Engineer: The target is a DUF3793 domain-containing protein from Agathobacter: MCQEVLEIVCKLNKKNFNLQLALQCAPTITGVKISNLFPMKRQQEEVFRMLFRKSHLHYFRLSDGGETDRVTYLLYRRDELLAYLQKAQVRAFLQSCGYRSYSLGAVLRRFQQRYENYMRGESNEFPHEMGMILGYPVEDVVGFIRNDGQNYLYRGYWKVYDNVTEKKKIFAQYEAAKEELVRLIAANQDIRTIIQKYQNSQVDSAAC

The starting minibinder is: MKEILEFMLELAEDLSVTKDPYAFPPEDVEELRRLVEEFDKIKDKEDKKKFFKYILKKFREMIKL

Backbone model:
């Protein structure tokens, strides 16, 4: 975010759930990213679910936070996530992680179990398939693993190991989406109206 | 200046609870915390403004909020 937008955010109530949601999930809400993780307090779960119930966006509870009062949800675009998980490179990566079914439900349930075990300290193996579920490029996830997170070519919303120019364009789209939603929140627009604004972009074909 | 830095650090710390190593490496969150603490110790107003701009640049390079 640029400094001008950061100053806008700082004038808003930082405890505002809608602001937190916009800052973290704007790329998914606006249709430039297939999914986002969203951590929240347990008392906010019902509000979160009510915002997205019957919307074009889906959610899946991943973790109860273990020793924290926070829970983590996946907010996602169902058809786009399913399409991503069916790509040959992504399926090969999931297979290397021990996956045998590639239906969305099966992938999310197995990831939930592995993520929960890691968050609770019951496993020391990080479930790197998170990168696939979040839509990170396979080459950058593999590059991260091979280099232990070092020697990246560029750093944006993730550490880039290949095709920096193309990934910078993606990062610019994420920044634009976040700035757009922050400005709508600052203009006191209703969050449900904001979510519905992007509902028809998928119906209008290849724009997504 | 301090309010912006504290907000950015709090948001980064909140997001780090997901333990996503691609977006929020623990070492970078720790470095940002250290820089905000150093900012608090600067008394000269001009040095403080320069350090604020430096921290904002580091934030934009290290963690995307």
């Amino acid at each position: 975010m640029c400094q001008e937008v950061l100053e806008i955010v700082c004038k808003l109530n930082k405890k505002n759930f809608n602001l937190q949601l916009a800052l973290q999930c704007a790329p998914t809400i606006t249709g430039v990213k297939i999914s986002n993780l969203f951590p929240m307090k347990r008392q906010q779960e019902e509000v979160f679910r009510m915002l997205f119930r019957k919307s074009h966006l889906h959610y899946f509870r991943l973790s109860d936070g273990g020793e924290t009062d926070r829970v983590t949800y996946l907010l996602y675009r169902r058809d786009e996530l399913l399409a991503y998980l069916q790509k040959a490179q992504v399926r090969a990566f999931l297979q290397s992680c021990g996956y045998r079914s590639y239906s969305l439900g099966a992938v999310l349930r197995r990831f939930q179990q592995r993520y929960e075990n890691y968050m609770r300290g019951e496993s020391n193996e990080f479930p790197h398939e998170m990168g696939m579920i979040l839509g990170y490029p396979v080459e950058d996830v593999v590059g991260f693993i091979r280099n232990d997170g070092q020697n990246y070519l560029y750093r944006g919303y993730w550490k880039v190991y290949d095709n920096v120019t193309e990934k910078k364009k993606i990062f610019a789209q994420y920044e634009a989406a976040k700035e757009e939603l922050v400005r709508l929140i600052a203009a006191n627009q209703d969050i449900r109206t904001i979510i519905q604004k992007y509902q028809n972009s998928q119906v209008d074909s290849a724009a997504c | 200046m301090k309010e912006i830095l504290e907000f950015m650090l709090e948001l980064a710390e909140d997001l780090s609870v997901t333990k996503d190593p691609y977006a929020f490496p623990p070492e970078d969150v720790e470095e940002l915390r250290r820089l905000v603490e150093e900012f608090d110790k600067i008394k000269d107003k001009e040095d403080k403004k320069k350090f604020f701009k430096y921290i904002l640049k580091k934030f934009r390079e290290m963690i995307k909020l």

Where does it sit?

Analyst: Its first helix lies along target Cys10, Leu23 and Pro39. The following loop meets target Phe126, Tyr136 and Phe144, and binder Asp28 pairs with target Arg155. All structures and binding changes here are computed predictions, not measurements.

Engineer: What happens to binding with P21I and L65E?

Analyst: Predicted binding gets much weaker. Binder Pro21 rests against target Phe126 and Phe144, and Leu65's backbone hydrogen-bonds to target Lys178. The variant has no reliable pose. Losing proline's rigidity may unsettle the loop, but either mutation could be responsible.

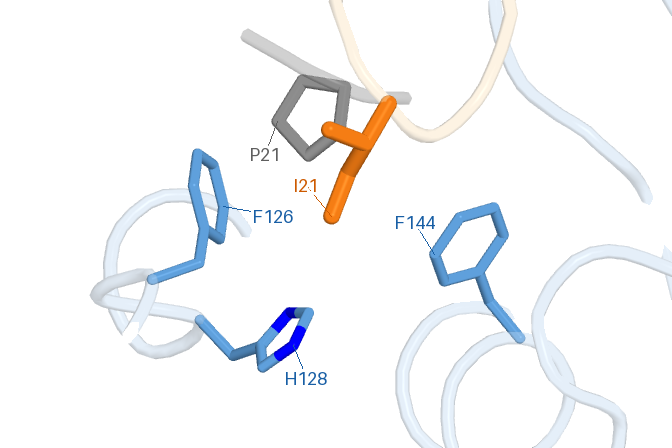
P21I beside target Phe126, His128 and Phe144, with the old side chain gray, the new orange and target residues blue. The close-ups each come from a single predicted structure, whose polar contacts are dashed; the description keeps to bonds found in a majority of the models.

Engineer: What's the verdict on E10Y with K19W?

Analyst: Very unfavorable: far weaker predicted binding. Binder Glu10 has no steady partner, while Lys19 lies against target Tyr118 and Met119. The variant cannot be placed confidently, so crowding by the new rings is only a guess.

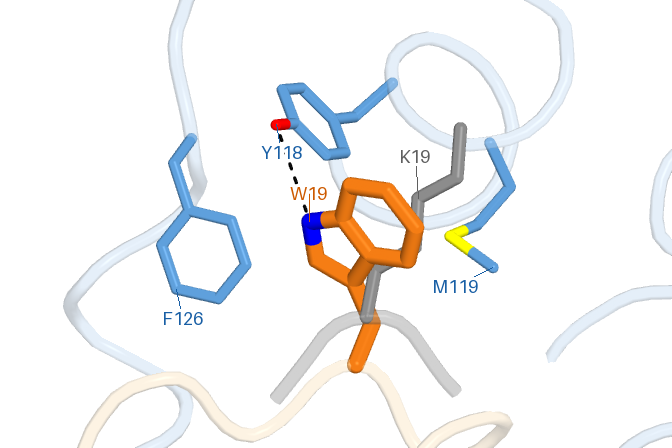
K19W near target Tyr118, Met119 and Phe126.

Engineer: Is the binder worse than the incumbent after Y22S and R60L?

Analyst: Yes, it is predicted to bind worse. Binder Tyr22 hydrogen-bonds to target His128 and nestles against Tyr136, Val141 and Phe144, whereas binder Arg60 only grazes the target. The new pose is uncertain, but serine probably leaves the ring's space unfilled.

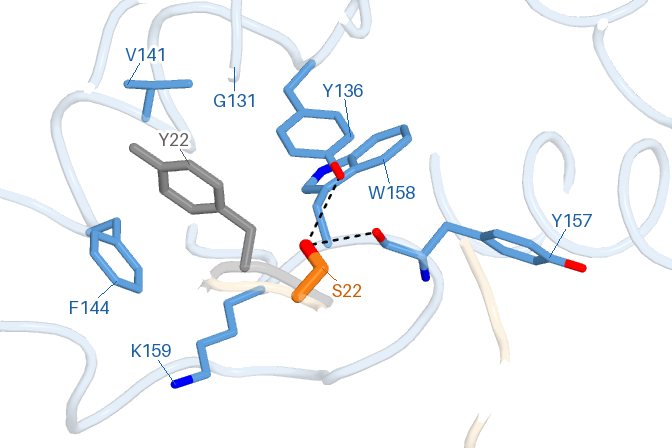
Y22S among target residues including Tyr136, Val141 and Phe144.

Engineer: Do P25D and D28E weaken the interaction?

Analyst: No, the modelled interaction tightens greatly, making this the incumbent. Binder Pro25 merely leans on target Arg155, but aspartate forms salt bridges with both Arg155 and Lys159. Binder Glu28 keeps the Arg155 bridge, and Pro21 gains a backbone hydrogen bond to target Lys159. Added negative charge seems to suit this basic patch.

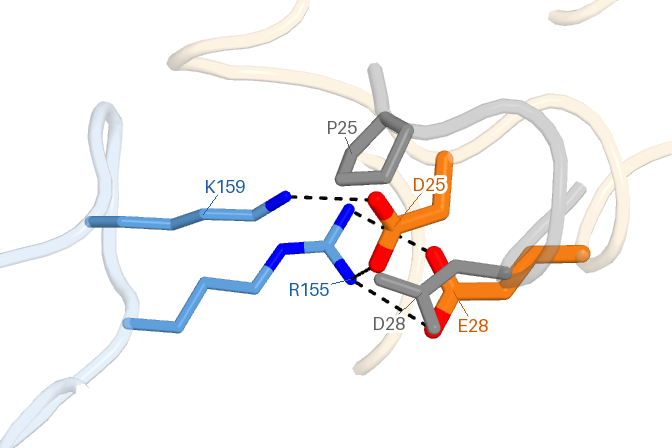
P25D and D28E beside target Arg155 and Lys159.

Engineer: What if we go with K48R and R60Q?

Analyst: Predicted binding is roughly unchanged, so the incumbent stays. Binder position 48 has no steady contact either way. Gln60 keeps arginine's hydrogen bond to the target's Met1 backbone and adds packing against Leu6, while the binder's tail loses backbone bonds to target Arg155 and Lys178.

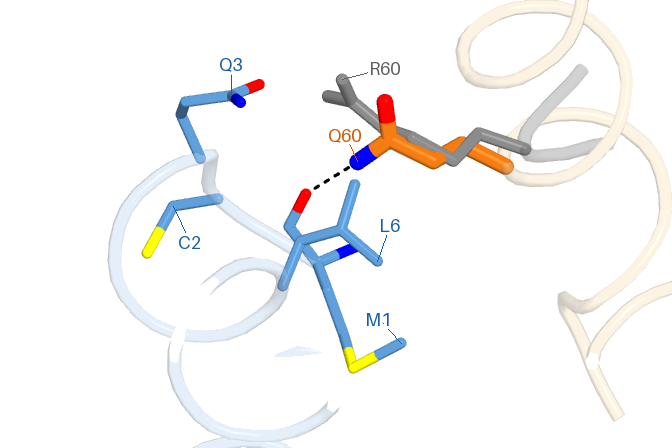
R60Q near target Met1 and Leu6.

Engineer: And the verdict on D20N with R60Q?

Analyst: Indifferent: no real predicted change. Like aspartate, binder Asn20 touches target Met130 and hydrogen-bonds to Tyr136, suggesting the charge there is dispensable. Binder Gln60 again reaches target Leu6, while binder Ala23 and Asp25 lose their bonds to target Arg155.

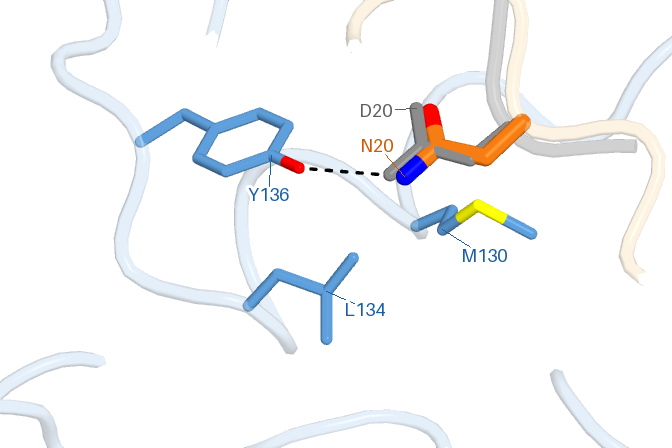
D20N beside target Met130, Leu134 and Tyr136.

Engineer: Is it a worse binder after F7W and P21W?

Analyst: Yes, far worse in the prediction. Binder Phe7 fits against target Val9, Lys14, Leu19 and Leu23, and Pro21 against target Phe126 and Phe144. No trustworthy pose emerges with the tryptophans, which may be too bulky for either spot.

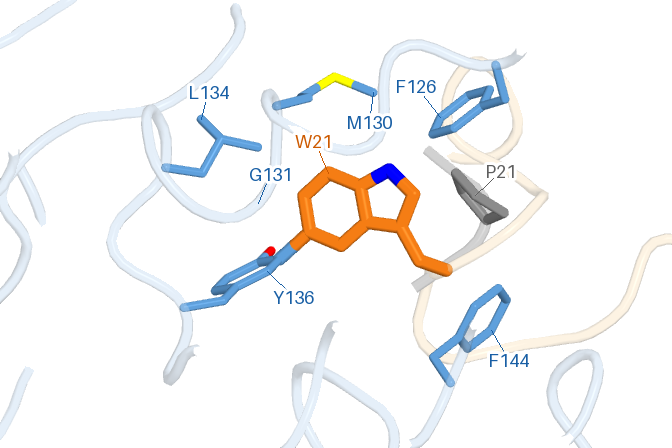
P21W near target Phe126, Met130 and Phe144.

Engineer: Do D14M, D20F, R60V and K64W weaken the interaction?

Analyst: Yes, the modelled interaction weakens. Binder Met14 trades a salt bridge with target Arg70 for packing on Pro39, Met40 and Arg70. Binder Phe20 reaches target Leu134 but cannot hydrogen-bond to Tyr136. Binder Val60 loses the bond to target Met1, and Trp64 leaves target Gly156 and Tyr157 for Leu23. The lost polar bonds may outweigh the added packing.

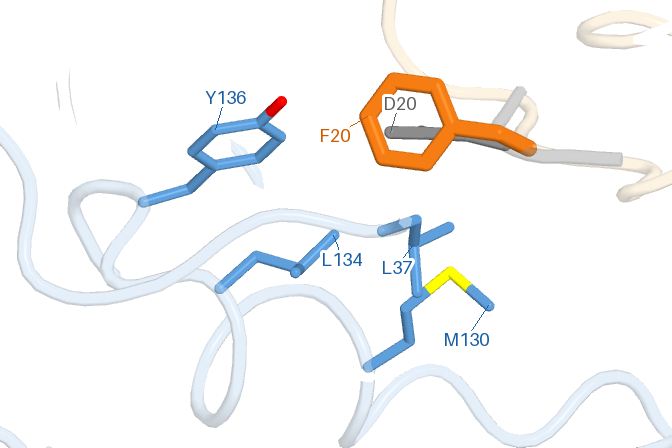
D20F beside target Met130, Leu134 and Tyr136.

Engineer: What happens with D20L and R60E?

Analyst: Predicted binding gets much weaker. Binder Leu20 loses aspartate's hold on target Met130 and Tyr136, and Glu60 only brushes target Met1 instead of hydrogen-bonding to it. Neighboring binder Thr18 also loses its bond to target Tyr115. Position 20 appears to prefer a small polar group, though neither mutation is isolated.

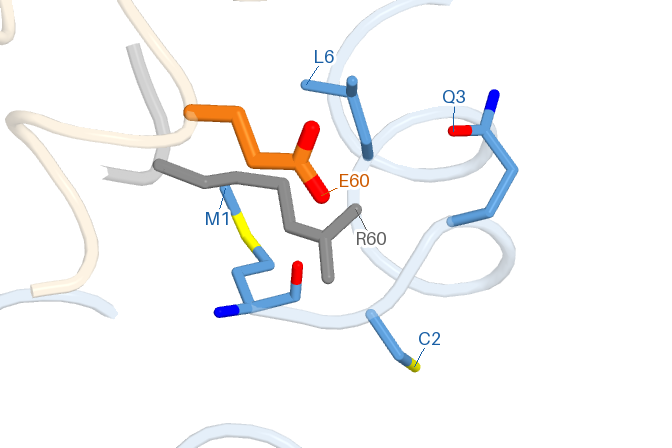
R60E near target Met1 and Leu6.

Engineer: What's the verdict on I4F, D14L, V17S and R60Q?

Analyst: Favorable: stronger predicted binding, and all four carry forward. Binder Ile4 touches only target Cys10, whereas phenylalanine also covers Leu6, Val9 and Lys14. Binder Leu14 swaps the salt bridge for packing on target Pro39, Met40 and Arg70. Binder Ser17 stays peripheral, and Gln60 adds target Leu6. Broader nonpolar contact along the first helix plausibly explains the gain.

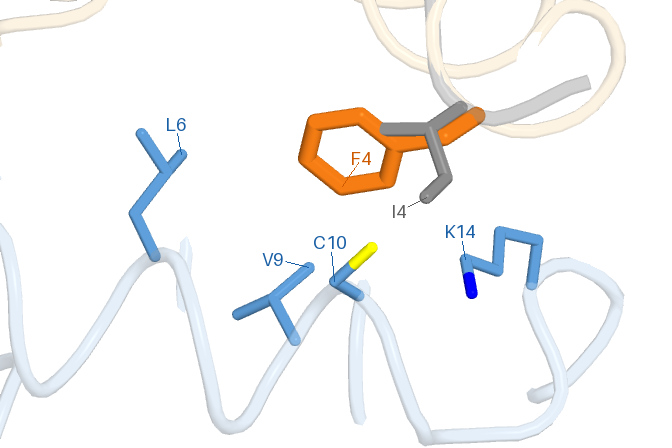
I4F against target Leu6, Val9, Cys10 and Lys14.

Engineer: Is it worse than this incumbent after L14W and D25Y?

Analyst: Yes, it is expected to bind worse. Binder Trp14 keeps leucine's partners and adds target Lys41, but binder Glu10 loses its salt bridge to that lysine. Binder Tyr25 lies against target Tyr152, Arg155 and Lys159 without aspartate's salt bridges. Extra surface seems a poor substitute for paired charges.

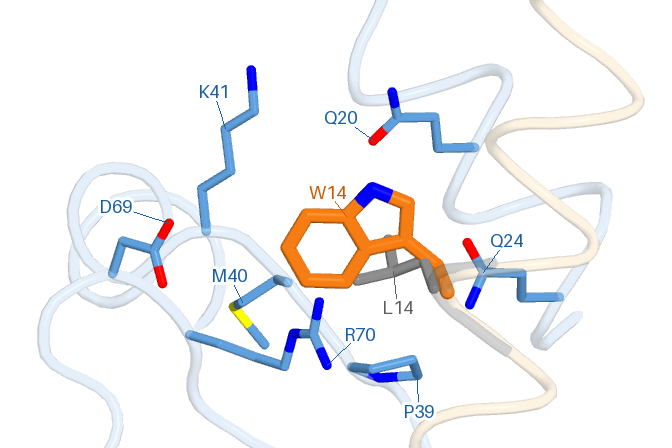
L14W near target Pro39, Met40, Lys41 and Arg70.

Engineer: Do L56Q and L65F weaken the interaction?

Analyst: No, the modelled interaction is essentially unaffected, and the incumbent stands. Binder Gln56 largely gives up leucine's packing on target Leu6, while Phe65 settles onto target Leu23 and Gln24, which leucine only skims. The effects may cancel, or both may be small.

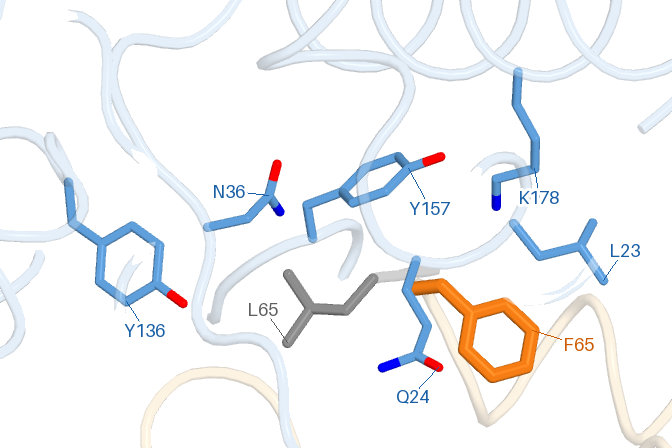
L65F beside target Leu23 and Gln24.

Engineer: What if we go with L14H and L56Y?

Analyst: Predicted binding drops sharply. Binder His14 hydrogen-bonds to target Arg70 but loses leucine's contact with Met40. Binder Tyr56 keeps target Leu6 and bonds to Gln3. Meanwhile binder Phe4 loses target Val9 and Lys14, suggesting the first helix sits less well, though the contacts don't explain so large a drop.

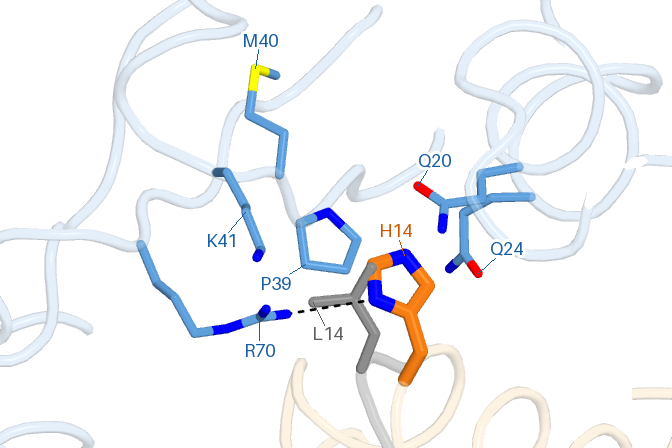
L14H near target Gln20, Pro39, Met40 and Arg70.

Engineer: The verdict on E10I with L15V?

Analyst: Indifferent: predicted binding holds level, so neither is kept. Binder Ile10 forfeits the salt bridge to target Lys41, and the shorter Val15 keeps target Gln24 but loses Pro39. Neither lost contact appears essential.

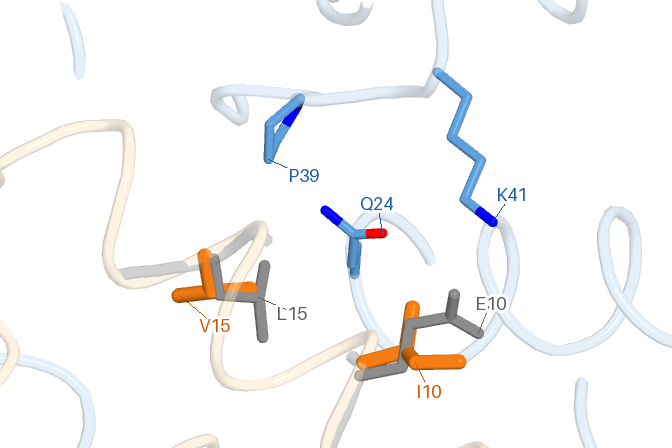
L15V and E10I near target Gln24, Pro39 and Lys41.

Engineer: Is it a worse binder after M8A and Y22F?

Analyst: No, it is predicted to bind better and becomes the incumbent. Binder Met8 hardly reaches the target, and alanine makes no steady contact. Binder Phe22 gives up tyrosine's hydrogen bond to target His128 but packs against Phe126, His128 and Gly131, as well as Tyr136, Val141 and Phe144. This largely nonpolar pocket may prefer a plain ring, although M8A could contribute.

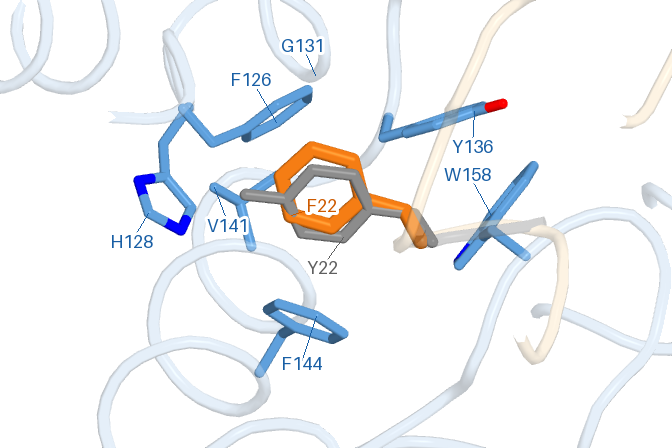
Y22F among target Phe126, His128, Tyr136, Val141 and Phe144.

Engineer: Do K19P and F22Y weaken the interaction?

Analyst: Yes, the modelled interaction weakens. Binder Pro19 keeps target Met119 but loses Tyr118, and binder Thr18 loses its backbone bond to target Tyr115. Binder Tyr22 keeps the ring's packing and hydrogen-bonds to target His128 again. Proline may distort the loop, or the hydroxyl may cost more to bury than it repays.

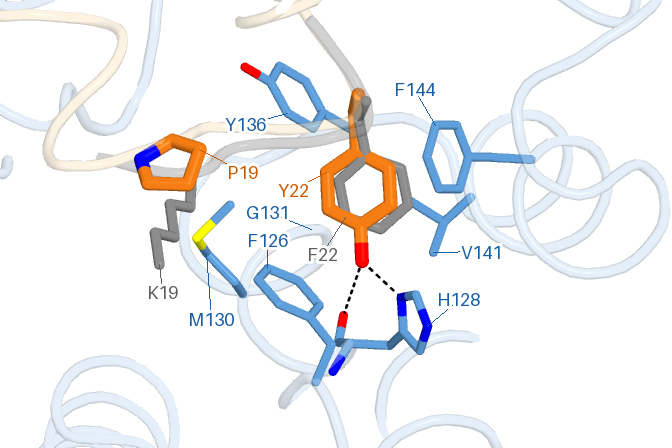
F22Y and K19P, with target residues including Phe126, His128 and Tyr136.

Engineer: Which design is best overall?

Analyst: The one carrying I4F, M8A, D14L, V17S, Y22F, P25D, D28E and R60Q, predicted to bind far better than the start: MKEFLEFALELAELLSSTKDPFAFDPEEVEELRRLVEEFDKIKDKEDKKKFFKYILKKFQEMIKL

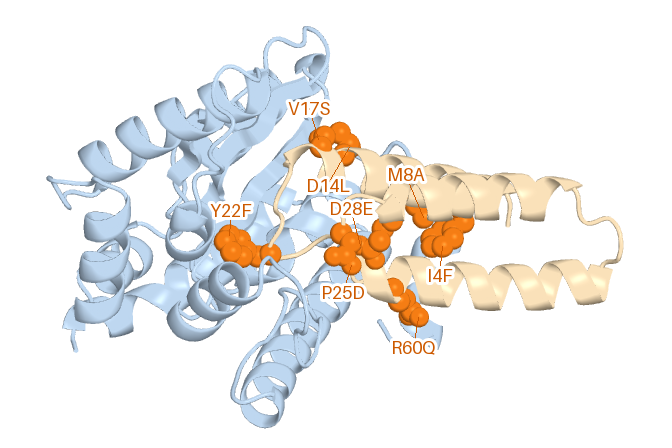
The final complex, target pale blue and binder pale orange, with changed side chains as orange spheres.

Engineer: What does this target want from a binder?

Analyst: The predictions favor a nonpolar face on the binder's first helix: Phe4 against target Val9 and Cys10, Phe7 and Leu11 against target Leu23, and Leu14 against target Pro39 and Met40. In the binder's loop, they favor Lys19, a small hydrogen-bonding residue at 20 for target Tyr136, and Pro21 and Phe22 against target Phe126 and Phe144. Acids at binder positions 25 and 28 complement the target's Arg155 and Lys159 patch.

Since the mutations come in groups, individual blame is tentative. Still, the predictions argue against replacing binder Pro21, shrinking position 22 to serine, making 20 hydrophobic, removing the charge at 25, or putting bulky rings at 14 or tryptophan at 7 or 19.